The target was the SUF system FeS assembly protein from Actinomycetota.

Target sequence, possibly a single domain: MMRDLYGQVIMDHYRRPRNRGELEDADLTRHLLNPLCGDEVTVYARFEGDRVAEASFTGRGCSISQASASMMTERLRGKSREEAEAEISRFKRMMTGEEEFPEGDDLAALKGVIQYPSRIRCATLAWEAFQQGLEEKGAP

Starting minibinder sequence: DDKDKYELEVNMVAFDKDGNLVDIETIRDIKPKDVKSLKDLKDRYLKKFLEKLKKNEPKKVYVEISRYDLETKEDKYLEGFDVEQ

The predicted pose of the binder on its target:
Amino acid sequence: MMRDLYGQVIMDHYRRPRNRGELEDADLTRHLLNPLCGDEVTVYARFEGDRVAEASFTGRGCSISQASASMMTERLRGKSREEAEAEISRFKRMMTGEEEFPEGDDLAALKGVIQYPSRIRCATLAWEAFQQGLEEKGAP
Amino acid sequence: DDKDKYELEVNMVAFDKDGNLVDIETIRDIKPKDVKSLKDLKDRYLKKFLEKLKKNEPKKVYVEISRYDLETKEDKYLEGFDVEQ
């Protein structure tokens, strides 16, 4: 069954994270800490015009938070600020059960986290950090 | 090989036969000098994790060991173990 592979997708992103590392001269840098579990992440982005040219992350966390951060950097690369904000909002809705996970998408591997409300923040930490960074750059 | 400059972490995640997440556990602040080998460390914590979860009937458990650099505050992945029940 295709669900047998979800664990492998998560662990692939954890063991071989995409875009892990600091980004020099980043246009967006945002750090968040989850004080309940000690997970923390810093997300970075460089824009070319209105588009995310590069996205990366560093931090310390459980397998879920690190894998989610890895997936985020792949998904947001190439997106405009508006598109990135929409992707983050959609992901948050998926993590609350308000929207379904699309089949064939690596994000679907995180579907099981919904059953554990205390772990939803693990999955969303990097996305929240990126969203806060976007809001900071867009502030009046 | 400055064992005073880092600590080890064990991250475990378990899935049932349907691929649903069963639980996650992270053990931090493990002194390298107290560790005989990464396999021994995995065996020790995996045994406790499986005992805690036996009512949940886990089928697949991933045990990931990393080091936490105390100066830079960065994790570095060292080794993973894919364990099937």
């Amino acid at each position: 069954m295709m669900r047998d592979l979800y664990g492998q997708v998560i662990m692939d992103h954890y063991r071989r994270p995409r875009n892990r590392g600091e980004l020099e001269d980043a246009d967006l840098t945002r750090h968040l800490l989850n004080p309940l579990c000690g997970d923390e992440v810093t997300v970075y982005a460089r824009f070319e015009g209105d588009r995310v040219a590069e996205a990366s992350f560093t931090g310390r966390g459980c397998s879920i938070s690190q894998a989610s951060a890895s997936m985020m950097t792949e998904r947001l690369r190439g997106k405009s600020r508006e598109e990135a904000e929409a992707e983050i909002s959609r992901f948050k809705r998926m993590m609350t059960g308000e929207e379904e996970f699309p089949e064939g998408d690596d994000l679907a591997a995180l579907k099981g986290v919904i059953q554990y409300p205390s772990r939803i923040r693990c999955a969303t930490l990097a996305w929240e950090a990126f969203q806060q960074g976007l809001e900071e750059k867009g502030a009046p | 090989d400055d064992k005073d400059k880092y600590e080890l972490e064990v991250n475990m995640v378990a899935f049932d036969k349907d691929g649903n997440l069963v639980d996650i556990e992270t053990i931090r602040d493990i002194k390298p000098k107290d560790v005989k080998s990464l396999k021994d460390l995995k065996d020790r914590y995996l045994k406790k994790f499986l005992e805690k979860l036996k009512k949940n009937e886990p089928k697949k458990v991933y045990v990931e060991i990393s080091r936490y650099d105390l100066e830079t505050k960065e994790d570095k992945y060292l080794e993973g173990f894919d364990v099937e029940q």

However plausible they seem, the structures and binding effects described here were predicted, and none was measured.

The first design, p.Leu21Glu + p.Tyr68Leu, underperformed the starting binder in silico. Originally, the binder's loop residue Leu21 lay against target Val113 and Tyr116, and its Tyr68, on strand 3, rested on target Arg60. The variant could not be placed reliably on the target, and the effects of the two replacements could not be separated. The start remained the current lead.

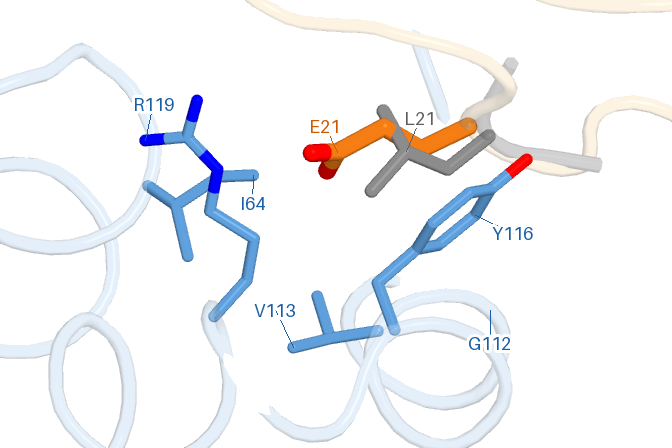
The p.Leu21Glu variant overlaid on the starting pose, with the old side chain gray, the new one orange and target residues, including Val113 and Tyr116, blue. Only one of the repeated predictions is pictured each time, with dashes for its possible hydrogen bonds; the text follows the consensus of the predictions, so the two can differ.

With p.Glu74Gln + p.Asp75Glu, predicted performance was about level with the current lead, which was kept. On binder strand 4, position 74 made no consistent contact as either residue. Glu75 stayed against target Arg60 and added a hydrogen bond to the target's Gly61 backbone, while binder Asn20 lost its bond to target Arg3.

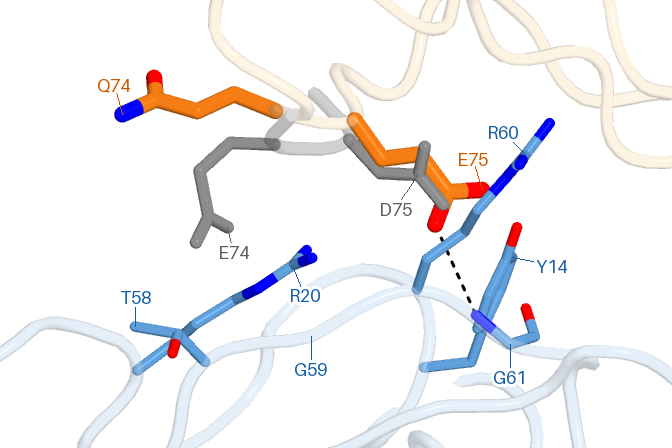
The p.Glu74Gln + p.Asp75Glu pair with target Arg20, Arg60 and Gly61.

The single replacement p.Leu21Gln underperformed in silico and was dropped. No dependable binding pose emerged. Leucine had offered a nonpolar surface to target Val113 and Tyr116 while its backbone hydrogen-bonded to Tyr116, so a polar side chain probably suited this patch poorly.

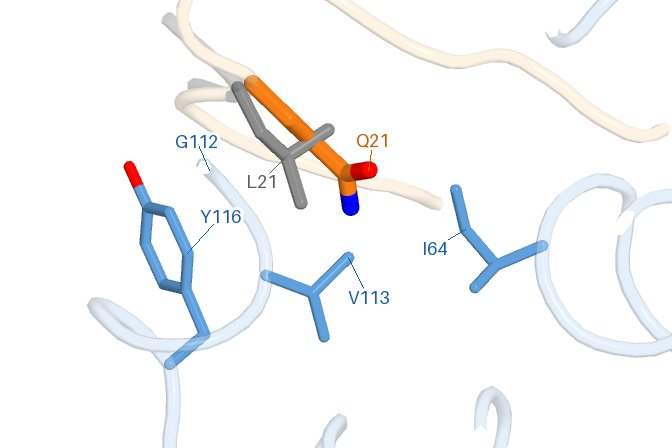
The p.Leu21Gln variant overlaid on the starting pose beside target Val113 and Tyr116.

On strand 1, p.Asn11Val also underperformed the current lead in silico. Binder Asn11 had hydrogen-bonded to target Tyr14, which a valine side chain cannot do. That may explain the setback, although the variant's placement was too uncertain to show its contacts.

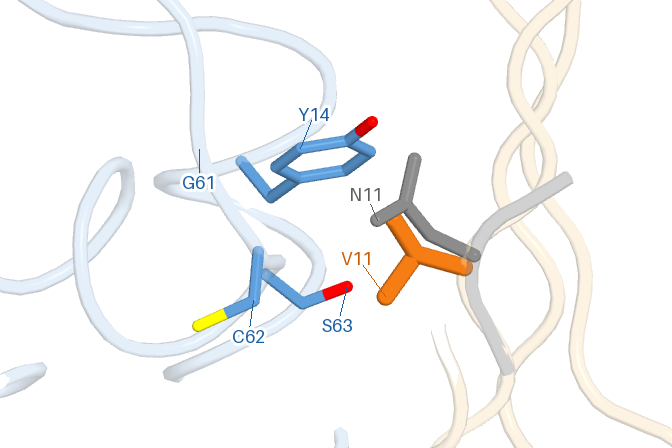
The p.Asn11Val variant superimposed on the starting pose near target Tyr14 and Ser63.

Tested alone, p.Asp75Glu roughly matched the current lead in silico and was not retained. The longer acid again lay against target Arg60 and reached the Gly61 backbone, but the extra hydrogen bond brought no evident advantage.

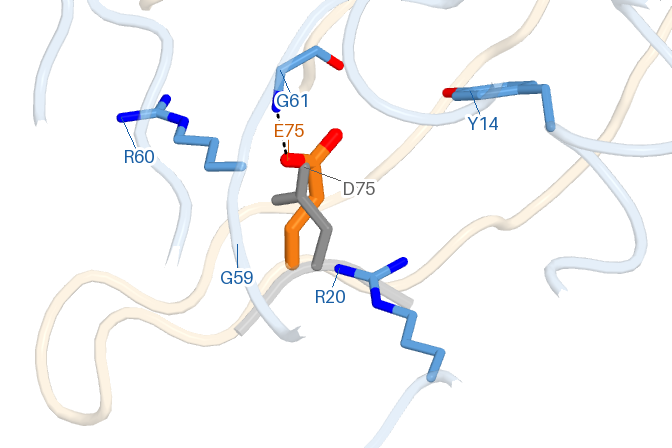
The p.Asp75Glu site beside target Arg60 and Gly61.

The design p.Val22Met + p.Asp82Phe underperformed in silico and was discarded. Binder Val22, on strand 2, had made a backbone hydrogen bond to target Tyr116, and Asp82, on strand 4, a salt bridge to target Arg15. Phenylalanine cannot supply that charge pair, but with the binding geometry unresolved, neither replacement could be singled out.

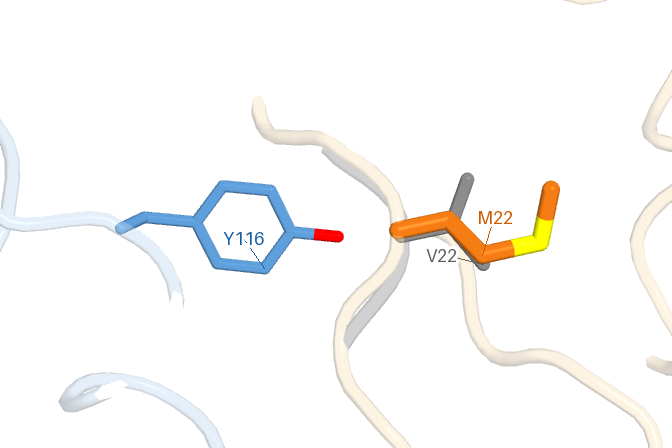
The p.Val22Met variant overlaid on the starting pose beside target Tyr116.

Next, p.Asp75Gln outperformed the start in silico and became the current lead. Glutamine made the same contacts with target Arg60 and Gly61 as glutamate had, and binder Ser66 gained a hydrogen bond to target Tyr14. Since glutamine and glutamate have similar reach, the benefit may have come from exchanging a charge for a neutral amide.

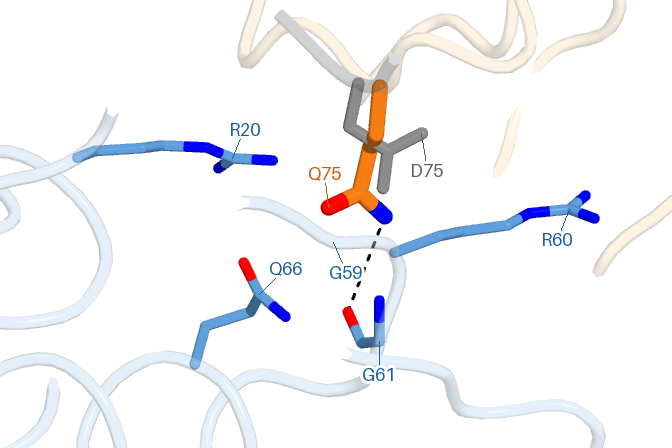
The p.Asp75Gln site with target Arg20, Arg60 and Gly61.

Adding p.Val13Leu gave a design that outperformed the current lead in silico and took its place. On binder strand 1, valine had only grazed target Met11 and Ser63, whereas leucine nestled against Ile10, Met11 and Ile64. The larger side chain probably filled this hydrophobic patch on the target's helices more fully.

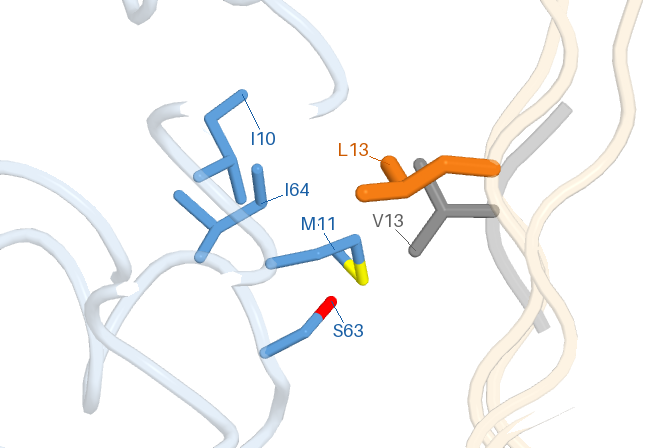
The p.Val13Leu site among target Ile10, Met11 and Ile64.

The pair p.Asp18Asn + p.Tyr62Leu underperformed by a wide margin in silico and was set aside. Binder loop position 18 only brushed the target's N-terminal region in either form. On strand 3, Tyr62 had covered target Gly7 and Met11, but leucine reached only Met11. Losing a broad ring over the glycine may have mattered, though that replacement was not tested alone.

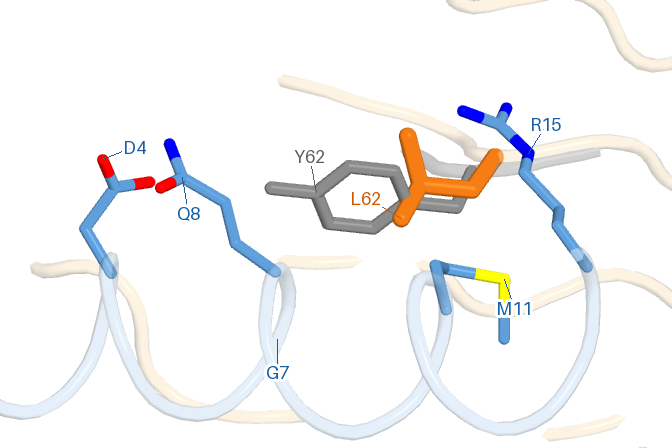
The p.Tyr62Leu site facing target Gly7 and Met11.

With p.Gly80Ser, on strand 4, the binder greatly underperformed the current lead in silico. Both residues scarcely met target Arg15, so direct contacts did not explain the result. Other contacts shifted, including the loss of binder Leu13 packing against target Ile64, which hinted that a side chain here disturbed the binder's shape or seating.

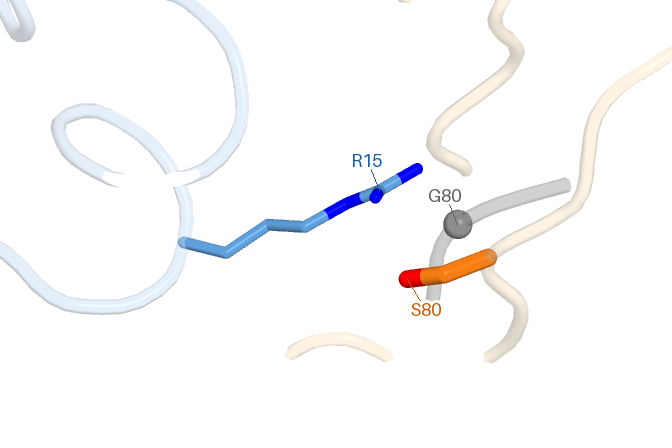
The p.Gly80Ser site near target Arg15.

The replacement p.Ser66Ile underperformed heavily in silico, so serine stayed. This strand 3 position traded a hydrogen bond to target Tyr14 for nonpolar contact with it, and binder Asn11 lost contacts with target Ser63. The bulky, branched side chain may have crowded a polar part of the interface.

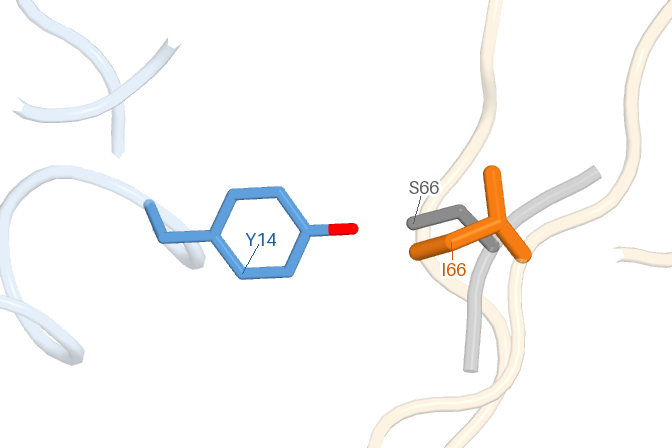
The p.Ser66Ile site against target Tyr14.

On the same strand, p.Glu64Asn far outperformed the current lead in silico and was carried forward. Glutamate had lain against target Met11 and Tyr14 and formed a salt bridge with Arg15. Asparagine kept the Tyr14 contact and hydrogen-bonded to Arg15, while binder Asn11 exchanged its bond to target Tyr14 for one to Ser63. A shorter, neutral side chain may have let the surfaces settle together, though the contacts alone did not account for so large a gain.

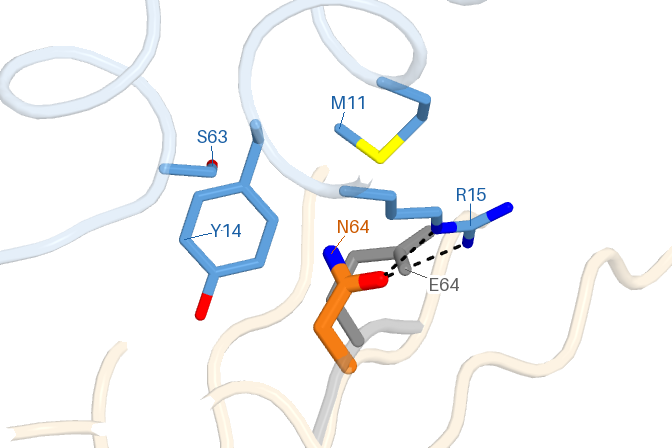
The p.Glu64Asn site with target Met11, Tyr14 and Arg15.

A further replacement there, p.Asn64Val, strongly underperformed in silico and was rejected. Valine touched target Met11 and Tyr14 but could not hydrogen-bond to Arg15, and binder Asn11 lost its hold on target Ser63. A compact side chain apparently needed to be polar as well.

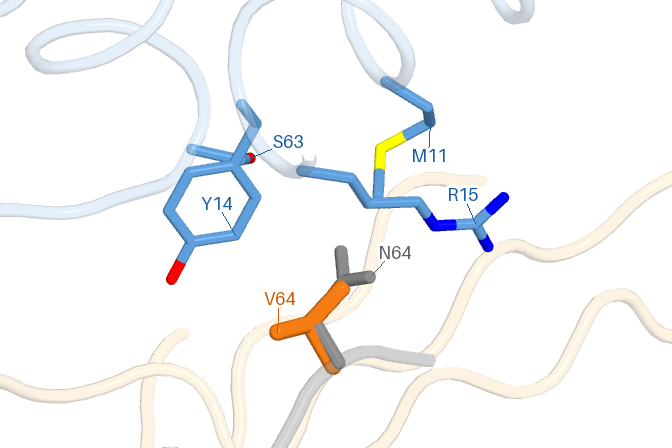
The p.Asn64Val site with target Met11, Tyr14 and Arg15.

Combining p.Asn64Asp + p.Gln75Tyr produced a design that underperformed the current lead in silico. Binder Asp64 restored the salt bridge to target Arg15, and Tyr75 kept glutamine's contacts while spreading over target Tyr14, Arg20 and Gln66. Binder Leu13, however, parted from target Ile10. Either the charge or the bulky ring could have been responsible, and both amides were retained.

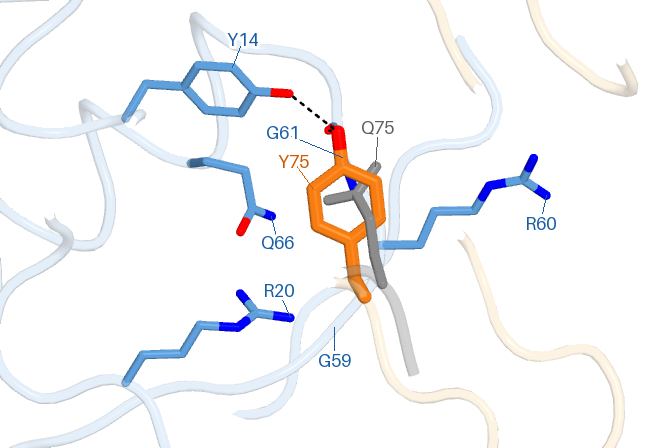
The p.Gln75Tyr site among target Tyr14, Arg20, Arg60 and Gln66.

On strand 2, p.Asp23Gly + p.Thr26Asn outperformed in silico and became the current lead. Both original residues had made only marginal contact. Binder Gly23 now formed a backbone hydrogen bond to target Tyr116, and Asn26 lay against target Cys62 and hydrogen-bonded to Arg119. Between them, binder Ile24 gained packing with Tyr116 but lost its backbone bond to Arg119. The strand probably fitted more closely, though neither replacement could take sole credit.

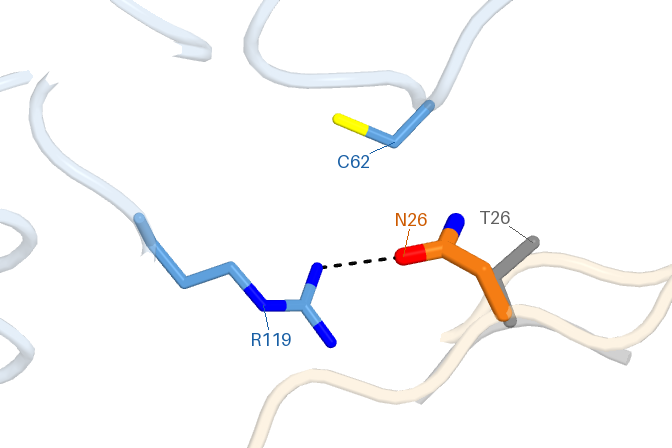
The p.Thr26Asn site beside target Cys62 and Arg119.

The loop replacement p.Asn20Phe performed on a par with the current lead in silico and was not adopted. A hydrogen bond to target Arg3 gave way to ring packing against the same residue, apparently an even exchange.

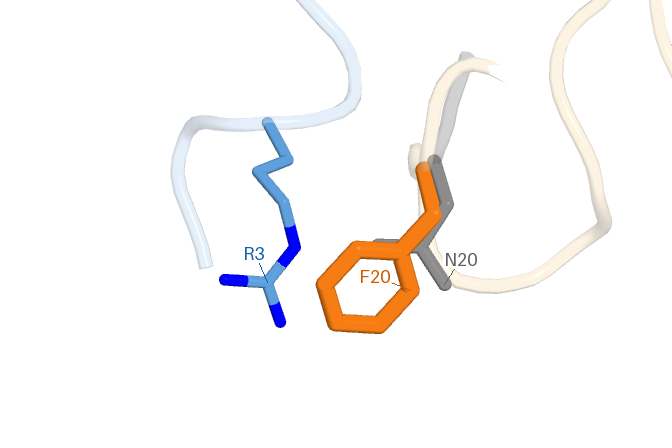
The p.Asn20Phe site next to target Arg3.

For p.Asn11Asp + p.Gln75Asn, the in silico result was essentially unchanged, and the current lead stood. Binder Asp11 lost the hydrogen bond to target Tyr14 but kept Ser63, adding a bond to its backbone and contact with Cys62. The shorter Asn75 still met target Arg20 and Arg60 but no longer bonded to Gly61. Gains and losses may have cancelled.

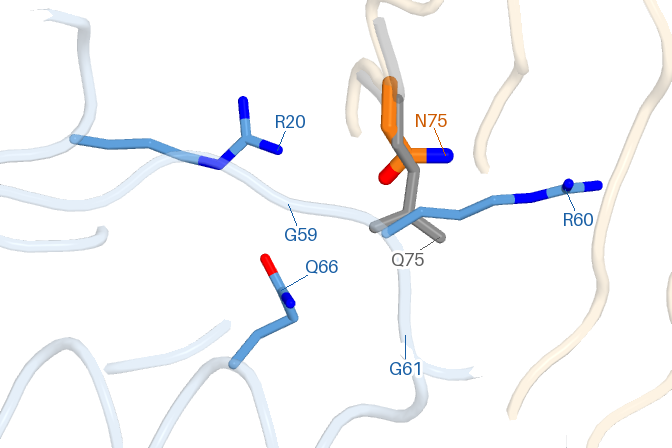
The p.Gln75Asn site with target Arg20, Arg60 and Gly61.

The design p.Asn64Gln + p.Tyr77Glu underperformed in silico and was not kept. Binder Gln64 preserved the contact with target Tyr14 and the hydrogen bond to Arg15. On strand 4, Tyr77 had rested on those same residues, whereas glutamate formed a salt bridge with target Arg20 instead. The lost aromatic packing was a plausible cause, though the longer amide could have contributed.

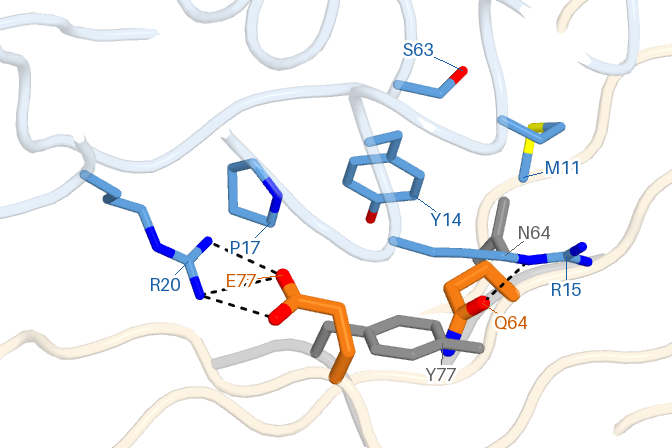
The p.Asn64Gln + p.Tyr77Glu pair with target Tyr14, Arg15 and Arg20.

With p.Asp29Glu, the binder roughly tied the current lead in silico, and aspartate stayed. This loop residue went from skimming target Arg60 to making no lasting contact, consistent with a peripheral position.

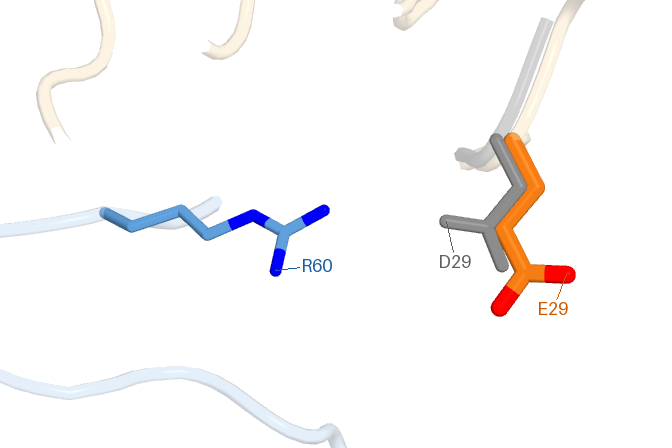
The p.Asp29Glu site near target Arg60.

The best design overall carried p.Val13Leu + p.Asp23Gly + p.Thr26Asn + p.Glu64Asn + p.Asp75Gln. It far outperformed the start in silico, and its interface was predicted with confidence.

Final minibinder sequence: DDKDKYELEVNMLAFDKDGNLVGIENIRDIKPKDVKSLKDLKDRYLKKFLEKLKKNEPKKVYVNISRYDLETKEQKYLEGFDVEQ

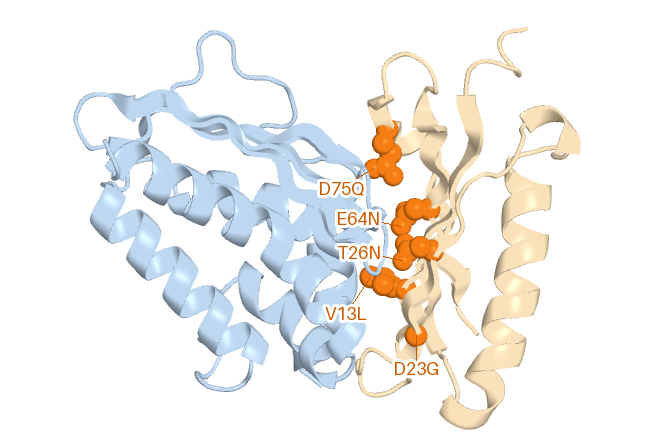
The whole final complex, with the target pale blue, the binder pale orange and side chains that differ from the start as orange spheres.

Taken together, the predictions favored leucine at binder position 13, against target Ile10, Met11 and Ile64, and at position 21, against target Val113 and Tyr116. Around target Tyr14, Arg15 and Ser63 they favored small hydrogen-bonding side chains, namely binder Asn11, Asn64 and Ser66. A neutral amide suited binder position 75 beside target Arg60 and Gly61, and the binder's Gly23 and Asn26 jointly suited target Tyr116, Cys62 and Arg119. Support for keeping binder Val22, Tyr62, Tyr68, Tyr77 and Asp82 came only from paired replacements.

The predictions disfavored a polar residue at binder position 21, branched nonpolar residues at 11, 64 or 66, and serine in place of Gly80, while the replacements tried at 20, 29 and 74 mattered little. Although the target site was rich in arginine, the modelled binders generally fared better with amides than with acids at positions 64 and 75.